Nanobody mutations against an archaeal NusA-like factor

The surface covered by the nanobody comprised a glutamate-bearing helix, the loops on either side, a lysine on a strand and a pair of prolines. It belonged to the NusA-like transcription termination signal-binding factor of a Micrarchaeota archaeon, possibly represented here by one domain. All structures and effects on binding were computational judgments, not measurements.

Target sequence: MEITEEELKLMNLFESVTGVMPSDMIVMDEGTVFLVDPPILGKAIGKKGNNVQRLKQRMNRNVLVSKNANDPEEFLHGFFNNVEILSFEIREAPGQKVAFLTVPDSQRGIAIGKSGLRIKAAKKFLKKKFGVDLSLRTKRVG

Starting nanobody: DVQLQESGGGLVQAGGSLRLSCAASGSISSFGMIGWWRQAPGKEREFVARILRTGSTKLADSVKGRFTISIDSAENTLALQMNRLKPEDTAVYYCFADRGLDYWGQGTQVTVSS

Computed backbone of the complex, before any changes:
């Protein structure tokens, strides 16, 4: 896929702030999400998240930075590392693969994220990278 | 606050075996993801193997059939059993864990001679 002029500008800005290049990105009205390879995530985020805060200021929007991954389950574990993943399952229907990700009901809001940015980004990345749709499930725990 | 310490590296002849261990300061079962990456001289760090909290495992294609990843809950350690070692497996091997933040060990050298 071609990179738009806006995406190229944002990738260059990301590198100028963090010193590393992202491996992927998605721009949405709710914010921008960058993926980086795991070995460089710490540098990308910066001490106490200072690089992410600088990115938010420079881009005048919300920004998330997370890990790139090799498969759907690994991706979701890295992307939703702020909640407990109770189960993961891929089911295949005619012409469609769907990943079912189950989190505690009490953590549903954390998984969705501010303005739905986290769940929307996860859906877009999972589809873009692996051709898999995402269905978020919740389960009462305790 | 999580500390990871690798051990078990060393020099071995091609065709030989080594077992790497990674000791964790917190409960290893609490990590969403734990695994191994390696870095050969002049190359970028590359994925080797990982286990997810759900129990799902994955190994890089280059090591499938030769390496096995496992968790010893009693010892609170992650292990990498490396069989039929090749010179191209020569690298520093890093333990990696994700529990809200990413944690990396200091690395252990594995050298495979022909």
């Amino acid at each position: 896929m071609e990179i738009t002029e806006e995406e190229l500008k944002l990738m260059n800005l990301f590198e100028s702030v963090t010193g590393v290049m992202p491996s992927d990105m998605i721009v949405m009205d709710e914010g921008t999400v960058f993926l980086v390879d795991p070995p460089i995530l710490g540098k990308a985020i910066g001490k106490k998240g200072n690089n992410v805060q600088r990115l938010k200021q420079r881009m005048n929007r919300n920004v998330l930075v997370s890990k790139n991954a090799n498969d759907p389950e690994e991706f979701l574990h890295g992307f939703f590392n702020n909640v407990e993943i109770l189960s993961f399952e891929i089911r295949e229907a005619p012409g469609q693969k769907v990943a079912f990700l189950t989190v505690p009901d009490s953590q549903r809001g954390i998984a969705i994220g501010k303005s739905g940015l986290r769940i929307k980004a996860a859906k877009k990345f999972l589809k873009k990278k692996f051709g898999v749709d995402l269905s978020l499930r919740t389960k009462r725990v305790g | 606050d999580v500390q990871l310490q690798e051990s078990g590296g060393g020099l071995v002849q091609a065709g030989g075996s080594l077992r790497l261990s990674c000791a964790a300061s917190g409960s290893i079962s609490s990590f969403g993801m734990i695994g191994w990456w390696r870095q050969a001289p002049g190359k970028e760090r590359e994925f080797v193997a990982r286990i997810l909290r759900t129990g799902s495992t994955k190994l890089a294609d280059s090591v499938k059939g030769r390496f096995t990843i496992s968790i010893d809950s009693a010892e609170n350690t992650l292990a990498l059993q490396m069989n039929r070692l090749k010179p191209e497996d020569t690298a520093v091997y890093y333990c990696f864990a994700d529990r809200g933040l990413d944690y990396w060990g200091q690395g252990t050298q594995v050298t495979v001679s022909s």

Numbering ran sequentially along each chain, without an antibody scheme. Initially, the binder's CDR2 faced target Asp71, Glu73, Glu74, His77 and Glu84, while CDR1 rested against Glu74. CDR3 met target Lys67 and Asn81, and the framework covered target Pro38 and Pro39. Each round mutated the best design so far, called the template.

Round 1. Provided p.Leu101Gln was present in CDR3, the binder's hold on the target was predicted to tighten. Leu101 had made no consistent contact, whereas the glutamine grazed target Asn81. An amide may have suited this polar edge better than a hydrocarbon, though so light a contact explained little. The variant became the template.

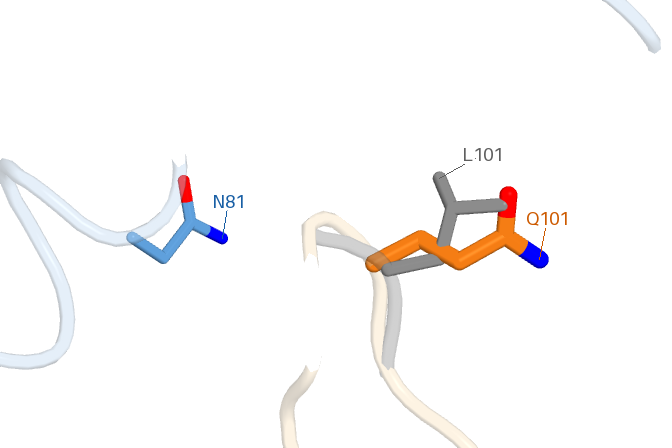
Binder p.Leu101Gln beside target Asn81, with the old side chain gray, the new one orange and target residues blue. Throughout, dashed lines are the polar contacts of just the one model drawn; the text counts only contacts that most of the models share.

Round 2. The predicted affinity of the CDR2 variant p.Ser56Glu sank far below the template's. Ser56 had hydrogen-bonded to target Glu73, and with glutamate there the binder could not be placed reliably. Exchanging a small hydrogen-bond donor for a longer acid probably set like charges against each other. The mutation was dropped.

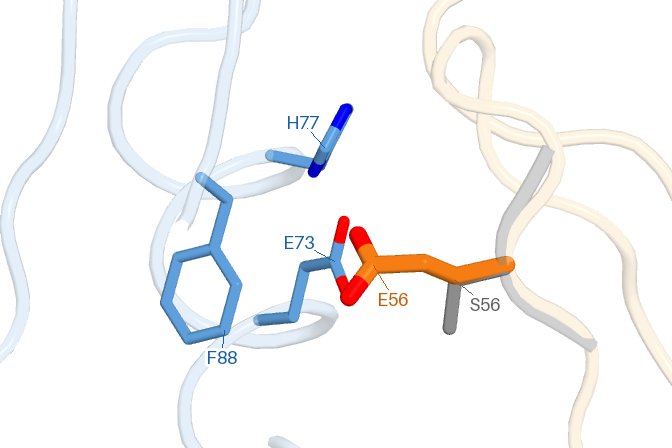
Binder p.Ser56Glu laid onto the earlier pose, near target Glu73, His77 and Phe88.

Round 3. The modelled complex bearing p.Met33Glu/p.Leu52His was likely much looser than the template's. Met33 in CDR1 had lain against target Glu74 and His77, and Leu52 in CDR2 against both of these and Glu73. No dependable pose remained. An acid beside Glu74 could have been repelled, and histidine could have fitted the helix poorly, but the effects were not separable. Neither was kept.

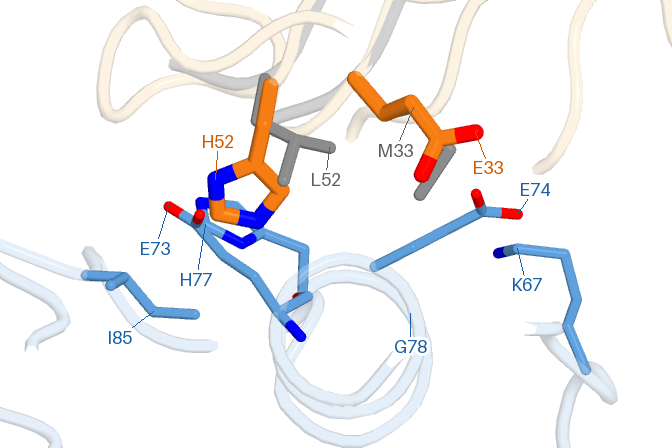
Binder p.Met33Glu/p.Leu52His laid onto the earlier pose, around target Glu73, Glu74 and His77.

Round 4. With p.Ser56Ala, the binder was expected to bind less avidly. The serine's hydrogen bond to target Glu73 gave way to a glancing contact. Because alanine removed the hydroxyl without adding bulk or charge, the comparison suggested that the bond itself was useful. Ser56 stayed.

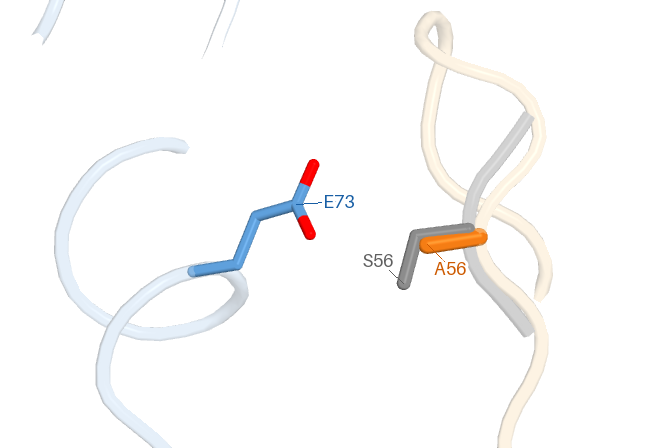
Binder p.Ser56Ala next to target Glu73.

Round 5. Provided p.Gly32Asn/p.Gly100Asn was present, the computed hold tightened. In CDR1, Gly32 had only brushed target His77, whereas Asn32 nestled against His77 and Ile85 and hydrogen-bonded to the backbone of Phe80 and Val83. In CDR3, Asn100 kept the glycine's main-chain hydrogen bond with the backbone of target Asn81. Elsewhere, binder Thr54 gained contact with target Ser87, and binder Arg53 lost its salt bridge to target Glu84. The new contacts pointed to Asn32, whose amide could pair with exposed loop backbone, but the mutations were not tested separately. Both entered the template.

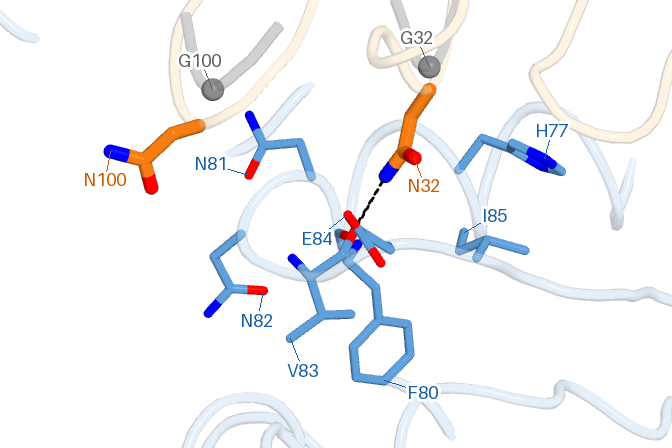
Binder p.Gly32Asn/p.Gly100Asn beside target His77, Phe80, Asn81, Val83 and Ile85.

Round 6. The affinity of the CDR3 variant p.Asp98Tyr fell far below the template's in the prediction. Asp98 had formed a salt bridge with target Lys67 while lying against Asn81 and hydrogen-bonding to it. The tyrosine variant had no trustworthy placement, plausibly because a large neutral ring could not replace a compact charge between those partners. Asp98 was retained.

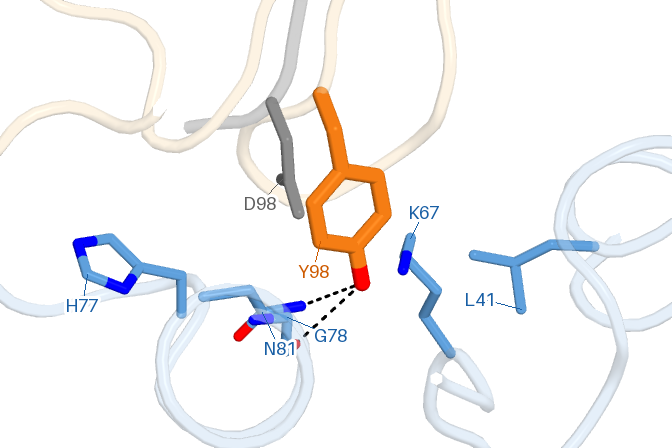
Binder p.Asp98Tyr among target Lys67, His77, Gly78 and Asn81.

Round 7. The complex bearing p.Ser56Tyr was predicted to be far looser than the template's. The binder's position became uncertain, leaving no counterpart to the serine's bond with target Glu73. Tyrosine also had a hydroxyl, but at the end of a long, rigid side chain. Taken with the glutamate and alanine results, this suggested a need for a short donor. The template was unchanged.

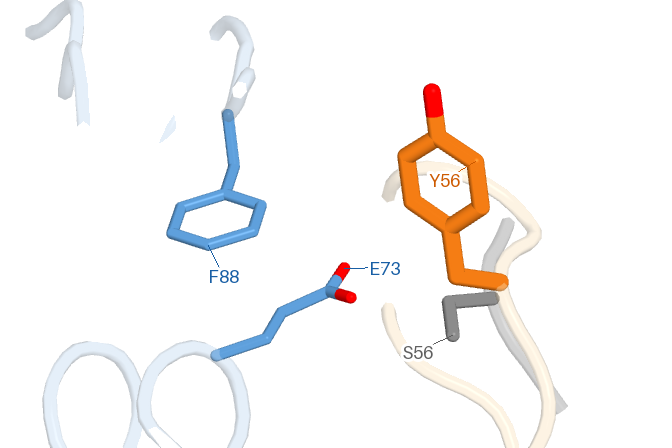
Binder p.Ser56Tyr near target Glu73 and Phe88.

Round 8. With p.Asn32Thr/p.Thr54Asn, the binder was expected to bind far less avidly. Asn32 had bonded to the target's loop backbone, while Thr54 in CDR2 had bonded to target Glu73 and rested on His77 and Ser87. The variant lacked a credible pose. Both replacements were polar, but the altered reach and branching of either could have misplaced a hydrogen-bonding group. Both were discarded.

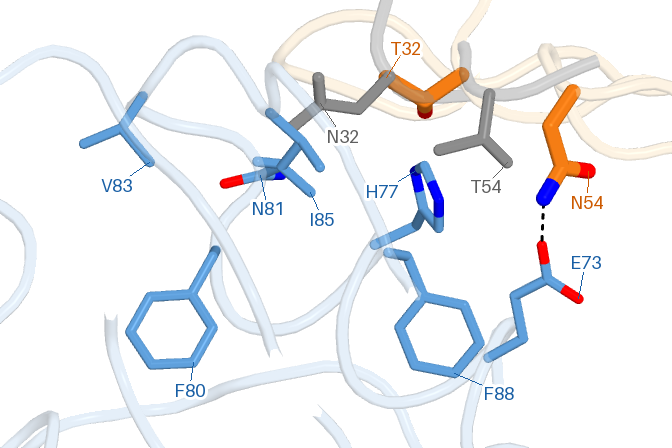
Binder p.Asn32Thr/p.Thr54Asn near target Glu73, His77, Phe80, Val83 and Ile85.

Round 9. Provided p.Arg50Lys/p.Asp102Asn was present, the modelled hold loosened sharply. Arg50 in CDR2 had formed salt bridges with target Asp71 and Glu74, and Asp102 in CDR3 with target Lys67. No reliable arrangement emerged for the variant. Lysine kept the charge but lacked arginine's broad guanidinium group, while asparagine kept the shape but lost the charge. Either could have been responsible, and neither was carried forward.

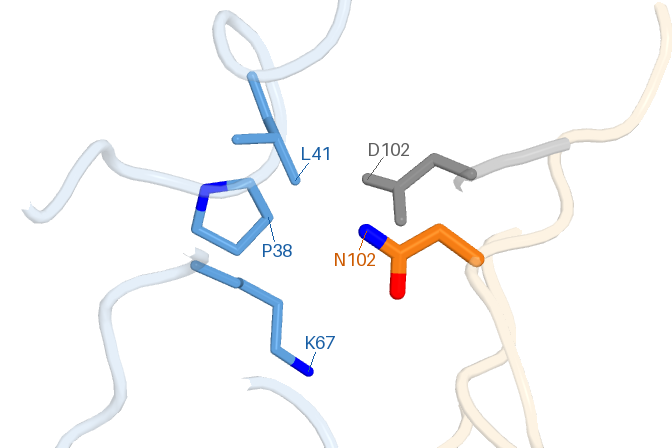
Binder p.Asp102Asn near target Pro38, Leu41 and Lys67.

Round 10. The computed affinity of the p.Leu52Val variant dropped below the template's. Valine still lay against target Glu73 and His77 but no longer reached Glu74. Binder Asn32 and Thr54 gained hydrogen bonds to target His77, the former to its backbone, and binder Arg53 regained its salt bridge to target Glu84. These evidently did not compensate, suggesting that leucine's fuller coverage of the helix mattered. Leu52 remained.

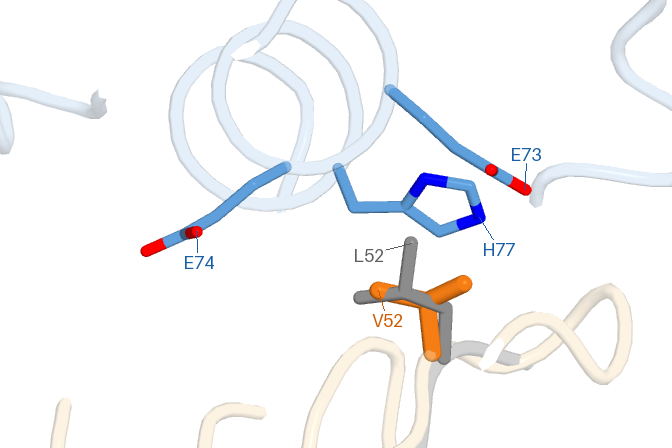
Binder p.Leu52Val against target Glu73, Glu74 and His77.

Round 11. The predicted complex bearing p.Arg53Tyr in CDR2 was much looser than the template's. Arg53 had stretched along target Glu84 and Ile85, while the tyrosine variant could not be positioned with any certainty. Even without a salt bridge in the template, a flexible cation may have suited this acidic spot better than a stiff ring. Arg53 was kept.

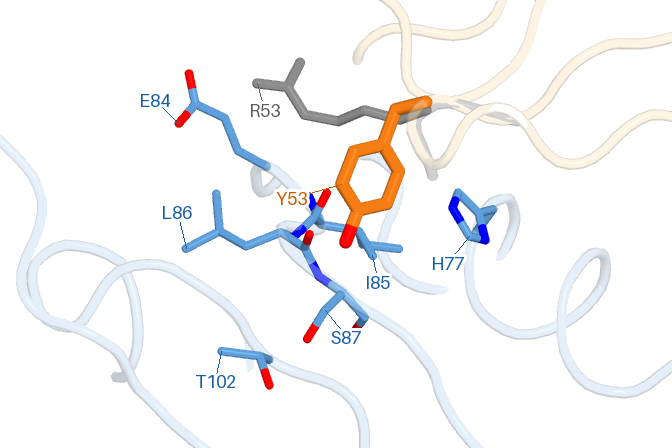
Binder p.Arg53Tyr laid onto the earlier pose, near target Glu84, Ile85, Leu86 and Ser87.

Round 12. With p.Arg99Tyr/p.Asn100Met in CDR3, the binder was expected to bind less avidly. Arg99 had skimmed target Asn81, whereas tyrosine found no lasting partner. Met100 met Asn81 only lightly, without the earlier main-chain bond. Binder Asn32 lost its packing against target His77 and its bond to the Val83 backbone, bonding instead to the His77 backbone, and the salt bridge from binder Arg53 to target Glu84 returned. Since both glycine and asparagine had supported the main-chain bond, a shift in loop shape seemed plausible, caused by either mutation. The pair was set aside.

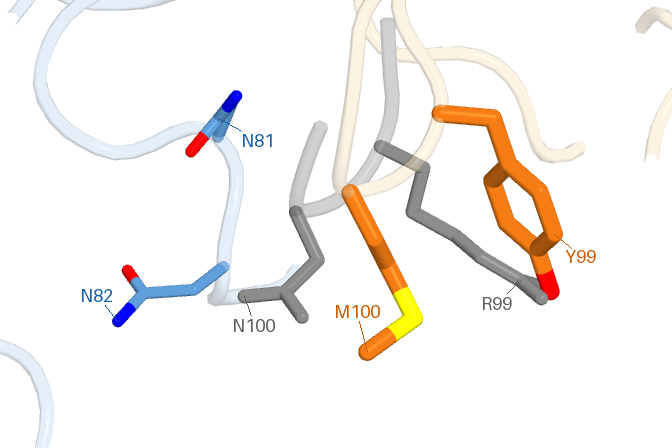
Binder p.Arg99Tyr/p.Asn100Met beside target Asn81 and Asn82.

Round 13. Provided p.Thr54Asn/p.Gln101Thr was present, the hold was predicted to loosen greatly. Thr54 had engaged target Glu73, His77 and Ser87, while Gln101 had only grazed target Asn81. The variant yielded no convincing pose. Thr54's larger role and the result of round 8 cast suspicion on p.Thr54Asn, although it was never tested alone. The template stood.

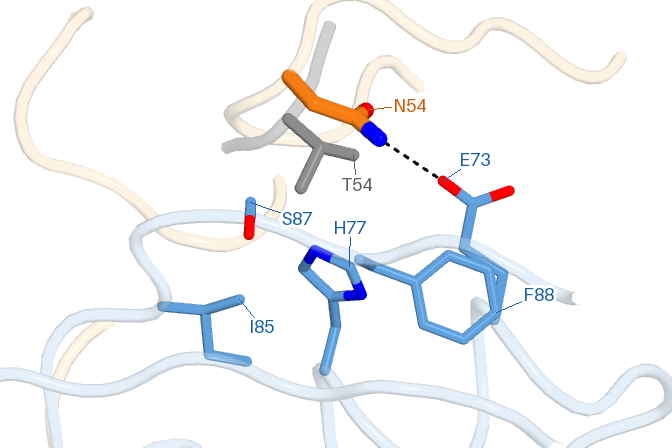
Binder p.Thr54Asn near target Glu73, His77 and Ser87.

Round 14. The modelled affinity of the p.Asp98Gln variant sank far below the template's. Glutamine stayed against target Asn81 but lost the aspartate's hydrogen bond to it, bonded to the His77 backbone, and reduced the Lys67 salt bridge to a hydrogen bond. Binder Thr54 lost its packing against target His77, while binder Arg53 bridged to target Glu84 and the backbone of binder Asn100 gained a bond to target Asn81. As with tyrosine, the likely cost was the loss of a short, charged side chain. Asp98 stayed.

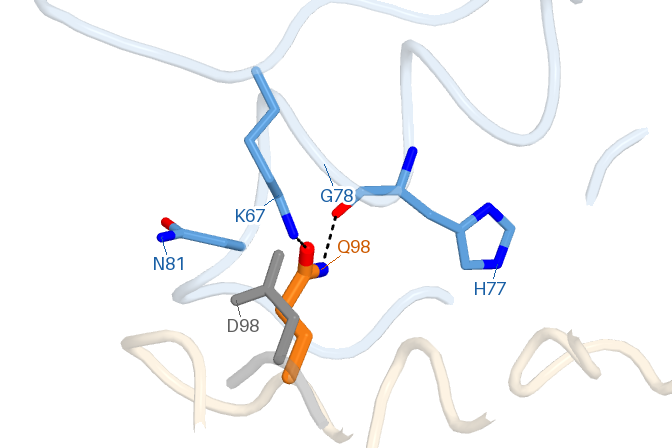
Binder p.Asp98Gln among target Lys67, His77, Gly78 and Asn81.

Round 15. The complex bearing p.Asn32Ile was computed to be far looser than the template's, and its geometry was unreliable. Isoleucine's side chain could not reproduce the asparagine's hydrogen bonds to the backbone of target Phe80 and Val83. Glycine had been tolerated without them, so branched bulk may also have interfered, as it might have with threonine. The mutation was not adopted.

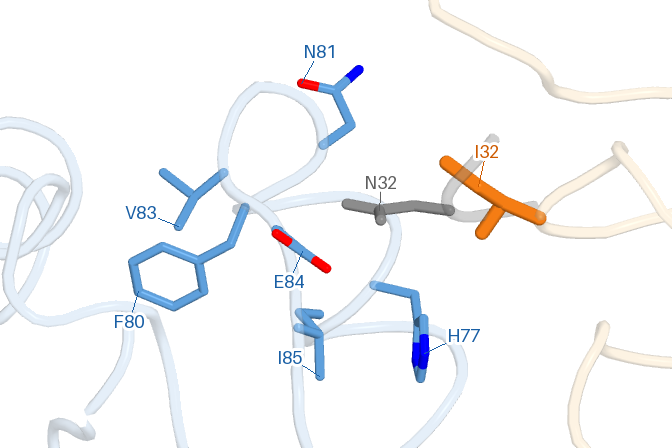
Binder p.Asn32Ile near target His77, Phe80, Val83 and Ile85.

The best design came from round 5 and carried p.Gly32Asn/p.Gly100Asn/p.Leu101Gln. It had a confidently modelled interface and was predicted to bind far better than the starting nanobody.

Final nanobody: DVQLQESGGGLVQAGGSLRLSCAASGSISSFNMIGWWRQAPGKEREFVARILRTGSTKLADSVKGRFTISIDSAENTLALQMNRLKPEDTAVYYCFADRNQDYWGQGTQVTVSS

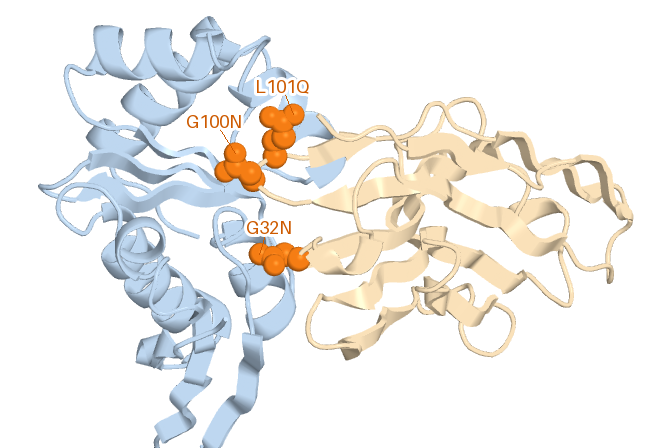
The final complex, with the target pale blue, the binder pale orange and side chains differing from the start as orange spheres.

The predictions favored a binder that matched this surface in both charge and side-chain length. Target Lys67 was best met by a short acid at binder position 98, supported by Asp102. Target Asp71 and Glu74 paired with binder Arg50, with Lys58 also reaching Asp71. Target Glu73 suited the small hydroxyl donors Ser56 and Thr54, and the helix face around it suited Leu52, alongside Met33. The target loop from Phe80 to Ile85 favored an amide at binder position 32, arginine at 53 and a main-chain bond from 100, with glutamine preferred to leucine at 101. Binder Trp37 and Arg45 covered the proline patch but were never varied, and the preferences at 33, 50, 54, 100 and 102 rested on paired mutations. The predictions argued against adding acids beside the target's glutamates, neutralizing Asp98, shortening Leu52, placing branched side chains at 32, or putting tyrosine at 53, 56 or 98.